Scientist: The target is a DUF3846 domain-containing protein from Streptomycetaceae.

Target sequence: MTITPSALLITPEADVVPVDLPVGSGDRLTVMYAVIRCRSVDVVALTDRLDMWLDDEGLYTQPVNLVATALARRFGRTYQAYHGPVLLTGGADEEGETVPLSKDKVLALLASLMDL

Starting nanobody, numbered sequentially along the chain: QVQLQESGGGLVQAGGSLRLSCAASGRSLSNYKVGWFRQAPGKEREFVAAISVRTGITKYVDSVKGRFTISRDNSKNTVYLEMNSLKPEDTAVYYCGADTSAIFSRFGVGTVDYWGQGTQVTVSS

Computed backbone of the complex, before any changes:
Amino acid sequence: MTITPSALLITPEADVVPVDLPVGSGDRLTVMYAVIRCRSVDVVALTDRLDMWLDDEGLYTQPVNLVATALARRFGRTYQAYHGPVLLTGGADEEGETVPLSKDKVLALLASLMDL
Amino acid sequence: QVQLQESGGGLVQAGGSLRLSCAASGRSLSNYKVGWFRQAPGKEREFVAAISVRTGITKYVDSVKGRFTISRDNSKNTVYLEMNSLKPEDTAVYYCGADTSAIFSRFGVGTVDYWGQGTQVTVSS
Repeated sequence: MTITPSALLITPEADVVPVDLPVGSGDRLTVMYAVIRCRSVDVVALTDRLDMWLDDEGLYTQPVNLVATALARRFGRTYQAYHGPVLLTGGADEEGETVPLSKDKVLALLASLMDL
Repeated sequence: QVQLQESGGGLVQAGGSLRLSCAASGRSLSNYKVGWFRQAPGKEREFVAAISVRTGITKYVDSVKGRFTISRDNSKNTVYLEMNSLKPEDTAVYYCGADTSAIFSRFGVGTVDYWGQGTQVTVSS
């Protein structure tokens, strides 16, 4: 079974797209660069179990992501807007590696995004 | 809820080296941006170097590029600043600062949520 865990991409056009991330950290980072369309990613922790990945330079080069910004505000991140495509993943494990979103978390996020 | 403790400061001759440590307790730094900042007498606290602990990406103020190196050891929940080729102008109290909210490109003095107590670095000529 090669099913990889889930992540959710939120585009500045408000599309929500499931993304399968590969297991290895190098391969995972390569996919993140491709779906976010950036050369330098950054991460913002919304909770211990929910991370937002985005273009580190997107503030200067990308349109505001209104959906991702609104979602971040629900988690208390109220002082800045977020720009460009945003990839939602689980948090970090004990080794600092990205944990995938569980199916239940994906469903909860989709419900939360419909309420924005 | 993260607590930060700096260590490794001291008195050193120009051209010398020091390694500062920022040890964290209470929470893992894995989701934090962590930076080193310094404040000389009569001046504002200024950015020196930062690392996104999760990604390993670093940035530095121009005046320290090539001389200072920021790094992390996740197993010790600690961030380091290796300072080489020290100059009298590097004399300051060095603070460790951390935040989870800011994107790395905006991480700086104004976005730090948690500060350490500071460690004195004095570089004599």

Every structure and outcome here reflects how a prediction model sees the interface, and none is a laboratory measurement.

What does the binder candidate S52->Y + S101->E + F104->H do?

Colleague: It is predicted to diminish binding. In the parent, binder S52 grazes target D42, while the S101 and F104 backbones hydrogen-bond to target Q80/Y82 and D42, respectively. The candidate has no reliable modelled placement, so no single replacement can be blamed.

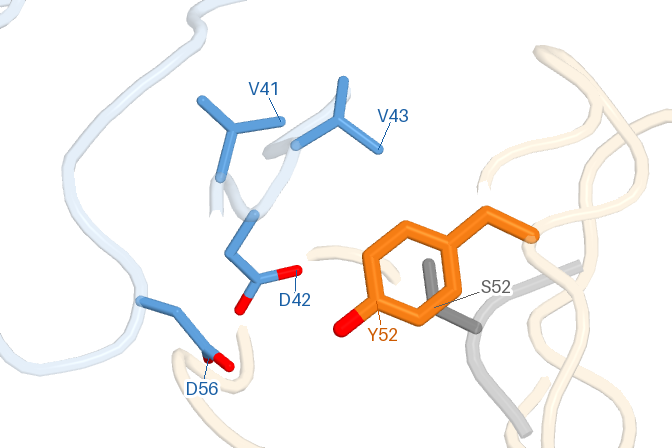
S52->Y near target V41, D42, V43 and D56, with the old side chain gray, the new one orange and target residues blue. Each close-up shows one of several predicted models, with close polar atoms joined by dashes; the description keeps to bonds found in a majority of the models.

Scientist: And S52->D + R106->E?

Colleague: Predicted binding diminishes again, and the docking is uncertain. Binder R106 originally rests against target L59. Adding acids near a surface bearing target D42 and D56 may cause repulsion.

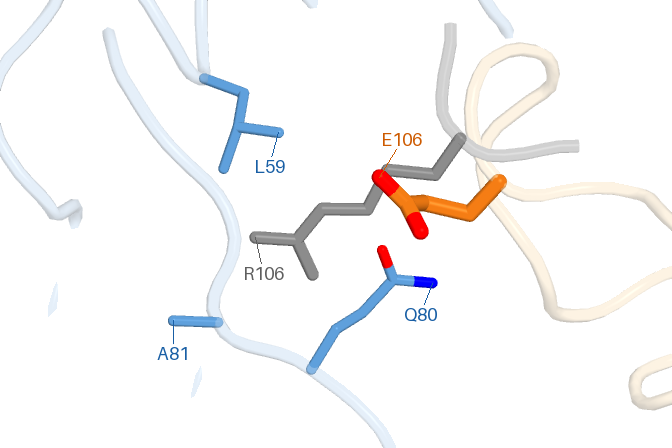
R106->E beside target L59, Q80 and A81.

Scientist: How about N31->F + K33->M + R106->Y?

Colleague: This trio is expected to diminish binding. The parent's N31 touches target A45, and its K33 forms a salt bridge with target D42 and a hydrogen bond to the V43 backbone. Methionine can make neither bond, though without a dependable structure the cause stays open.

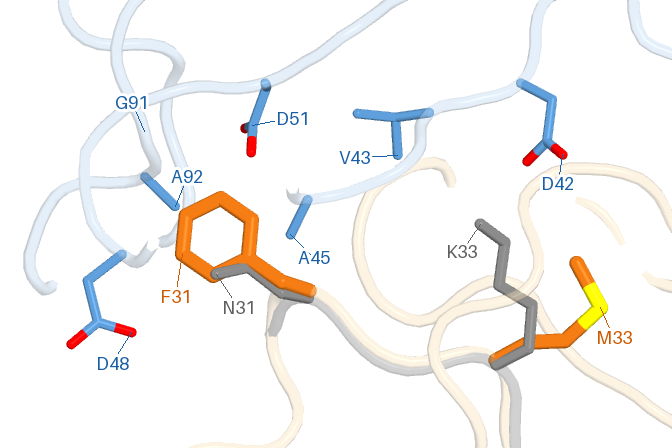
N31->F + K33->M laid onto the parent's pose, near target D42, V43, A45 and D48.

Scientist: What comes of K33->Y + T100->S?

Colleague: Binding is predicted to diminish. The pair removes the charge facing target D42 and trims binder T100, which skims target V44, A45 and R77. The new contacts cannot be assigned with confidence.

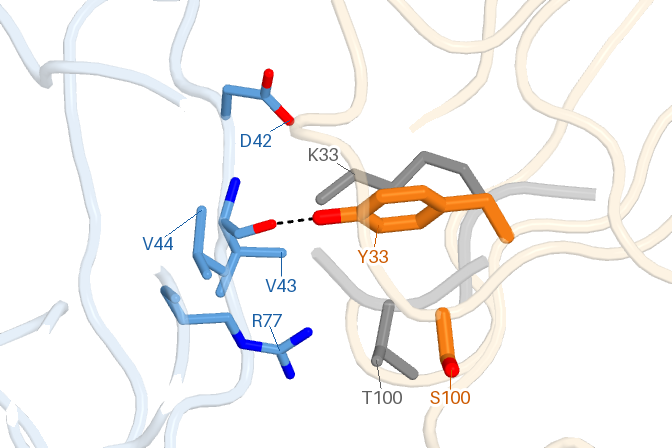
K33->Y + T100->S with target D42, V43, V44 and R77.

Scientist: And S30->V + R54->G?

Colleague: They diminish predicted binding, leaving no trustworthy arrangement. Binder S30 only brushes target A92, but R54 lies against target V43, W53 and A92, pairs with D51, and hydrogen-bonds to T98 and the G96 backbone. Losing that side chain is the likelier cause.

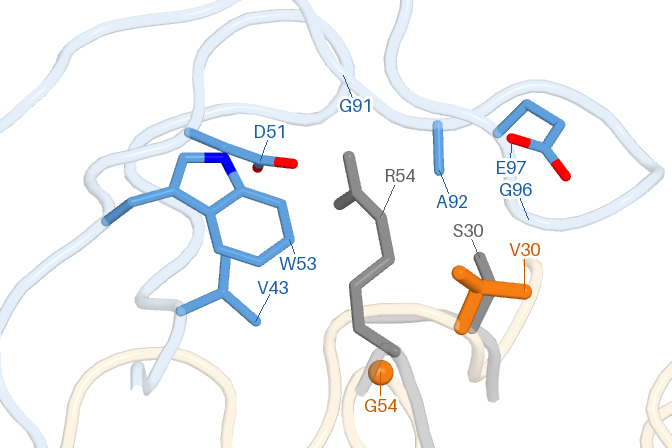
R54->G + S30->V among target V43, D51, W53, A92 and G96.

Scientist: What about T55->V + I57->N?

Colleague: This pair is predicted to boost binding, and the candidate becomes the parent. Binder V55 keeps threonine's contact with target V41. Where I57 hardly reaches the target, N57 hydrogen-bonds to its S40, D56 and V41 backbone. Satisfying those polar groups plausibly helps, though valine may contribute too.

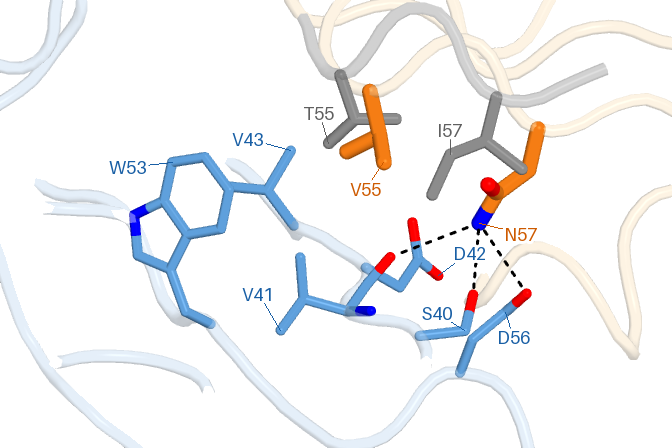
T55->V + I57->N facing target S40, V41, W53 and D56.

Scientist: How does R54->K + I103->V fare?

Colleague: Predicted binding is about unchanged, so the parent stays. Lysine retains target V43 and the D51 salt bridge but loses arginine's other partners, while valine still meets target L54 and Y82. Shifts elsewhere, including binder V55 reaching target V43, may compensate.

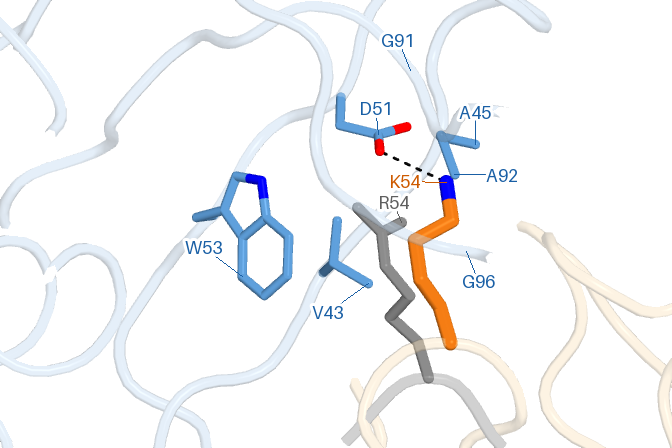
R54->K near target V43, D51, W53 and G96.

Scientist: And K33->Y alone?

Colleague: Modelled binding holds roughly level, and the replacement is not kept. Tyrosine trades the salt bridge with target D42 for a hydrogen bond and close packing, and still bonds to the target's V43 backbone. A positive charge seems dispensable here.

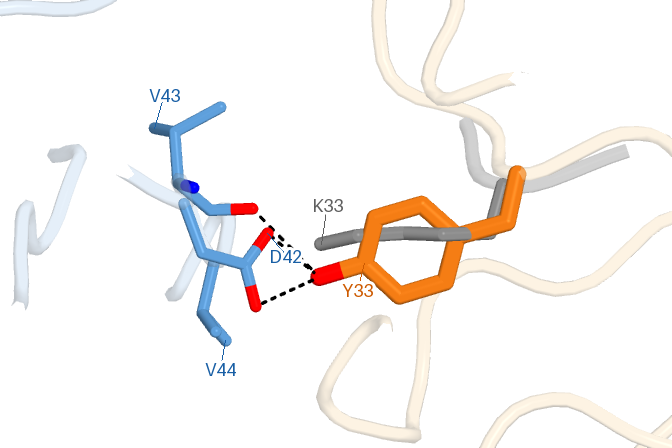
K33->Y beside target D42, V43 and V44.

Scientist: What does F104->Y + R106->T do?

Colleague: It is predicted to diminish binding. Both positions keep their contacts, with binder Y104 adding packing against target D42 and T106 a hydrogen bond to target Q80. Binder S101 loses its backbone bond to Q80, but the contacts don't clearly explain the decline.

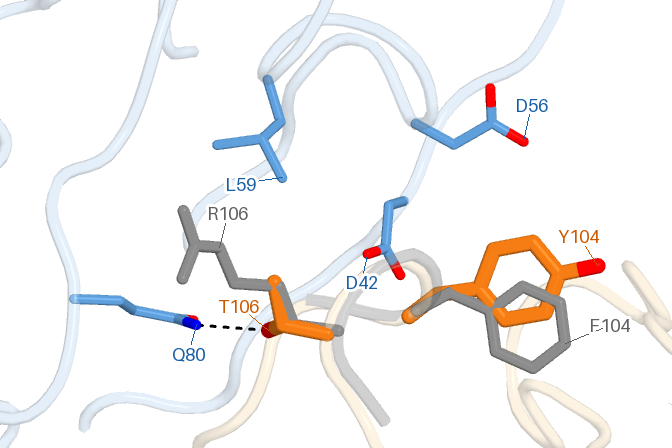
F104->Y + R106->T with target D42, D56, L59 and Q80.

Scientist: And R27->N + A102->G?

Colleague: Together they boost predicted binding, and both carry forward. The contacts offer no clear reason: binder position 27 gives up its salt bridge with target D48, I103 leaves target L54, and G102 only skims target V44, Y79 and Q80.

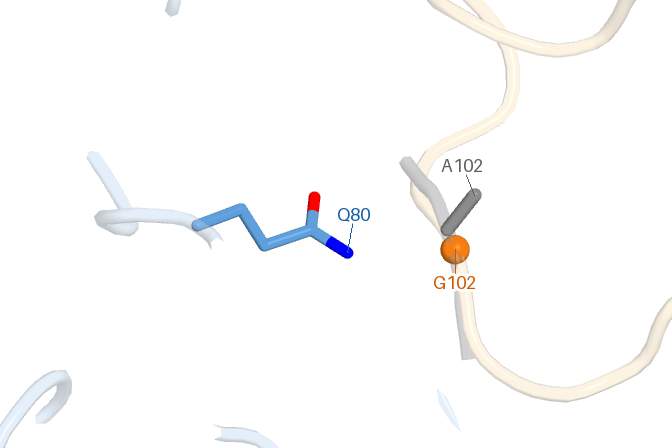
A102->G next to target Q80.

Scientist: What happens with I103->R?

Colleague: Expected binding diminishes. Binder I103, in CDR3, nestles against target L59 and Y82, whereas arginine keeps Y82 and swaps L59 for Q80. A charged side chain probably suits this largely hydrophobic patch less well.

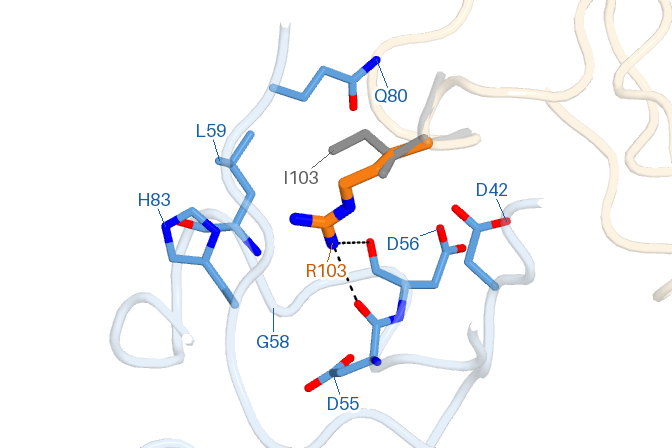
I103->R near target D56, L59 and Q80.

Scientist: How about R54->N + N57->R + G102->P?

Colleague: That is predicted to diminish binding sharply, with no credible docking. It replaces the binder's partners for target D51, S40 and D56, while proline restricts the CDR3 backbone. Any of these could matter.

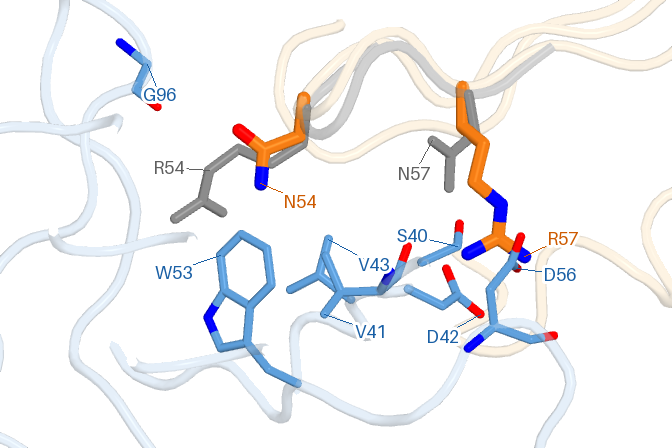
R54->N + N57->R laid onto the parent's pose, near target S40, V41, W53 and D56.

Scientist: And S52->L?

Colleague: Leucine is predicted to boost binding and joins the parent. Binder S52 has no lasting contact at this stage, while L52 leans on target D42. It probably fills a gap without aspartate's charge or tyrosine's bulk, although those earlier replacements came with others.

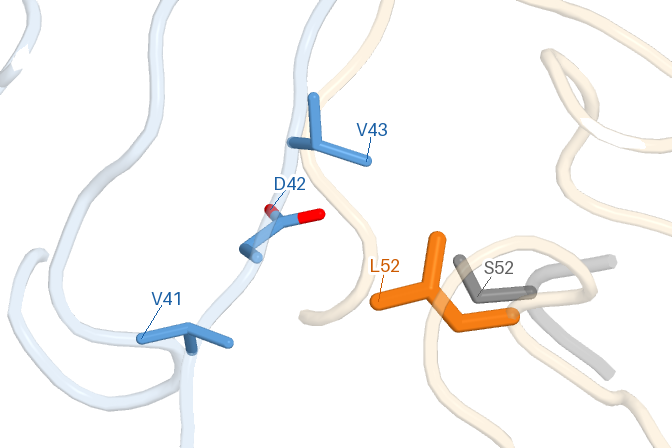
S52->L beside target V41, D42 and V43.

Scientist: What about K33->Y + T111->D?

Colleague: Computed binding diminishes greatly. Binder Y33 still hydrogen-bonds to target D42 and V43, and position 111 has no stable contact before or after. Binder L52 gains target V43 and I103 loses target L59, which hardly accounts for so large a drop.

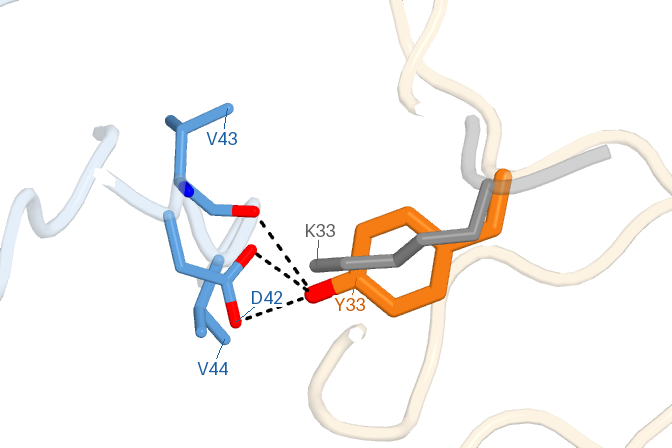
K33->Y with target D42, V43 and V44.

Scientist: And K33->Y + I103->R?

Colleague: This candidate is also expected to diminish binding steeply, and its placement is unresolved. It removes the isoleucine lying against target L59, Q80 and Y82. The earlier arginine result makes that replacement a suspect.

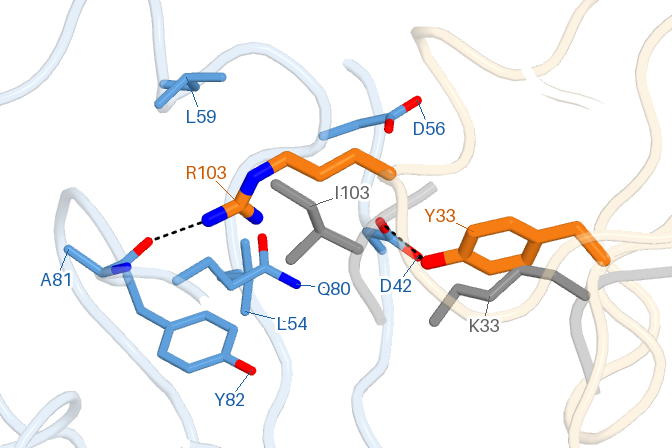
I103->R + K33->Y among target D42, L59, Q80 and Y82.

Scientist: What does I103->R do alone on this parent?

Colleague: It strongly diminishes predicted binding. Arginine retains target L59 but loses Q80 and Y82, and new contacts from neighbouring binder residues to target Q80 and D56 don't make up for it. That supports a preference for a compact hydrophobic side chain.

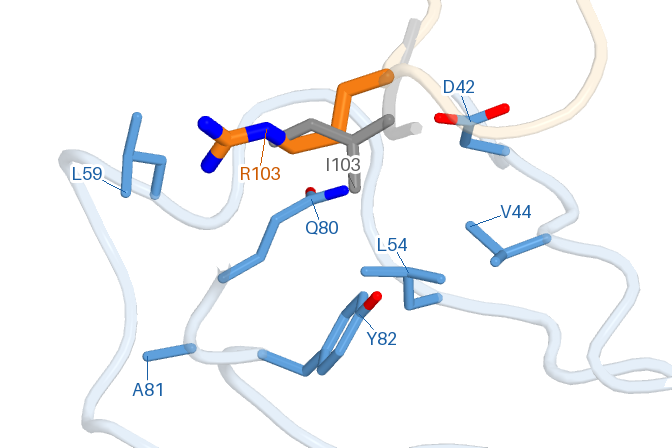
I103->R near target L54, L59, Q80 and Y82.

Scientist: How does N31->R + K33->Y + D99->T fare?

Colleague: It is predicted to boost binding, and all three are kept. Binder N31 only brushes target D51 and A92, whereas R31 lies against A45 and forms a salt bridge with D48, despite the target's positive R77 nearby. Binder Y33 engages target D42 and the V43 backbone, and L52 gains V43. Position 99 has no persistent contact either way. The new salt bridge may help, but its effect isn't isolated.

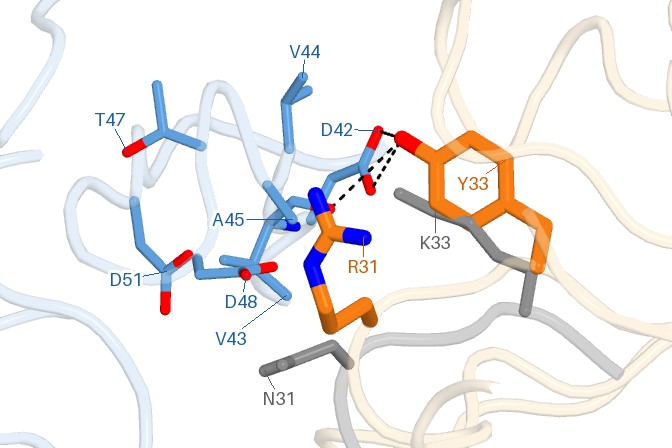
K33->Y + N31->R facing target D42, V43, A45 and D48.

Scientist: Which design is best overall?

Colleague: That last candidate, which carries R27->N + N31->R + K33->Y + S52->L + T55->V + I57->N + D99->T + A102->G. The set is predicted to boost binding greatly over the start, with a confidently modelled interface.

Final sequence: QVQLQESGGGLVQAGGSLRLSCAASGNSLSRYYVGWFRQAPGKEREFVAAILVRVGNTKYVDSVKGRFTISRDNSKNTVYLEMNSLKPEDTAVYYCGATTSGIFSRFGVGTVDYWGQGTQVTVSS

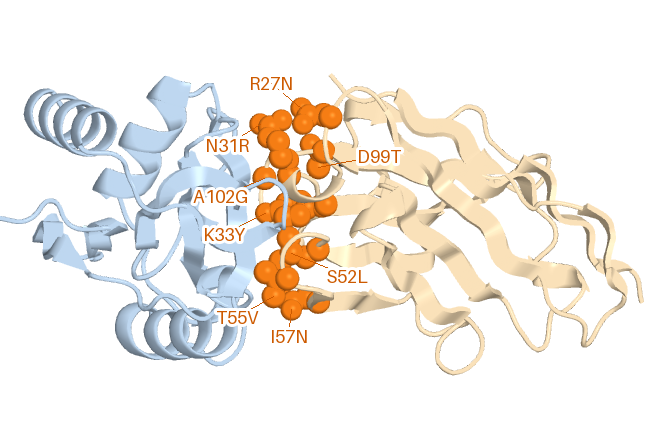
The whole final complex, with the target pale blue, the binder pale orange and side chains that differ from the start as orange spheres.

Scientist: So what does this target want from a binder?

Colleague: The predictions favor polar partners for its aspartates, with hydrophobic packing alongside. In the binder's CDR2, that means a long positive side chain at 54 for target D51, nonpolar L52 and V55 along target V41 to V43, and N57 hydrogen-bonding to target S40 and D56. In CDR1, R31 pairs with target D48, while lysine or tyrosine at 33 bonds to target D42 and V43, though candidates with tyrosine vary widely with their other replacements. In CDR3, a branched hydrophobic residue at 103 suits target L59 and Y82, supported by the F104 backbone at target D42 and R106 against L59.

The clearest thing to avoid is arginine at 103. With less certainty, since the replacements come in groups, the predictions also disfavor short side chains at 54 and added acids at 52, 101, 106 or 111.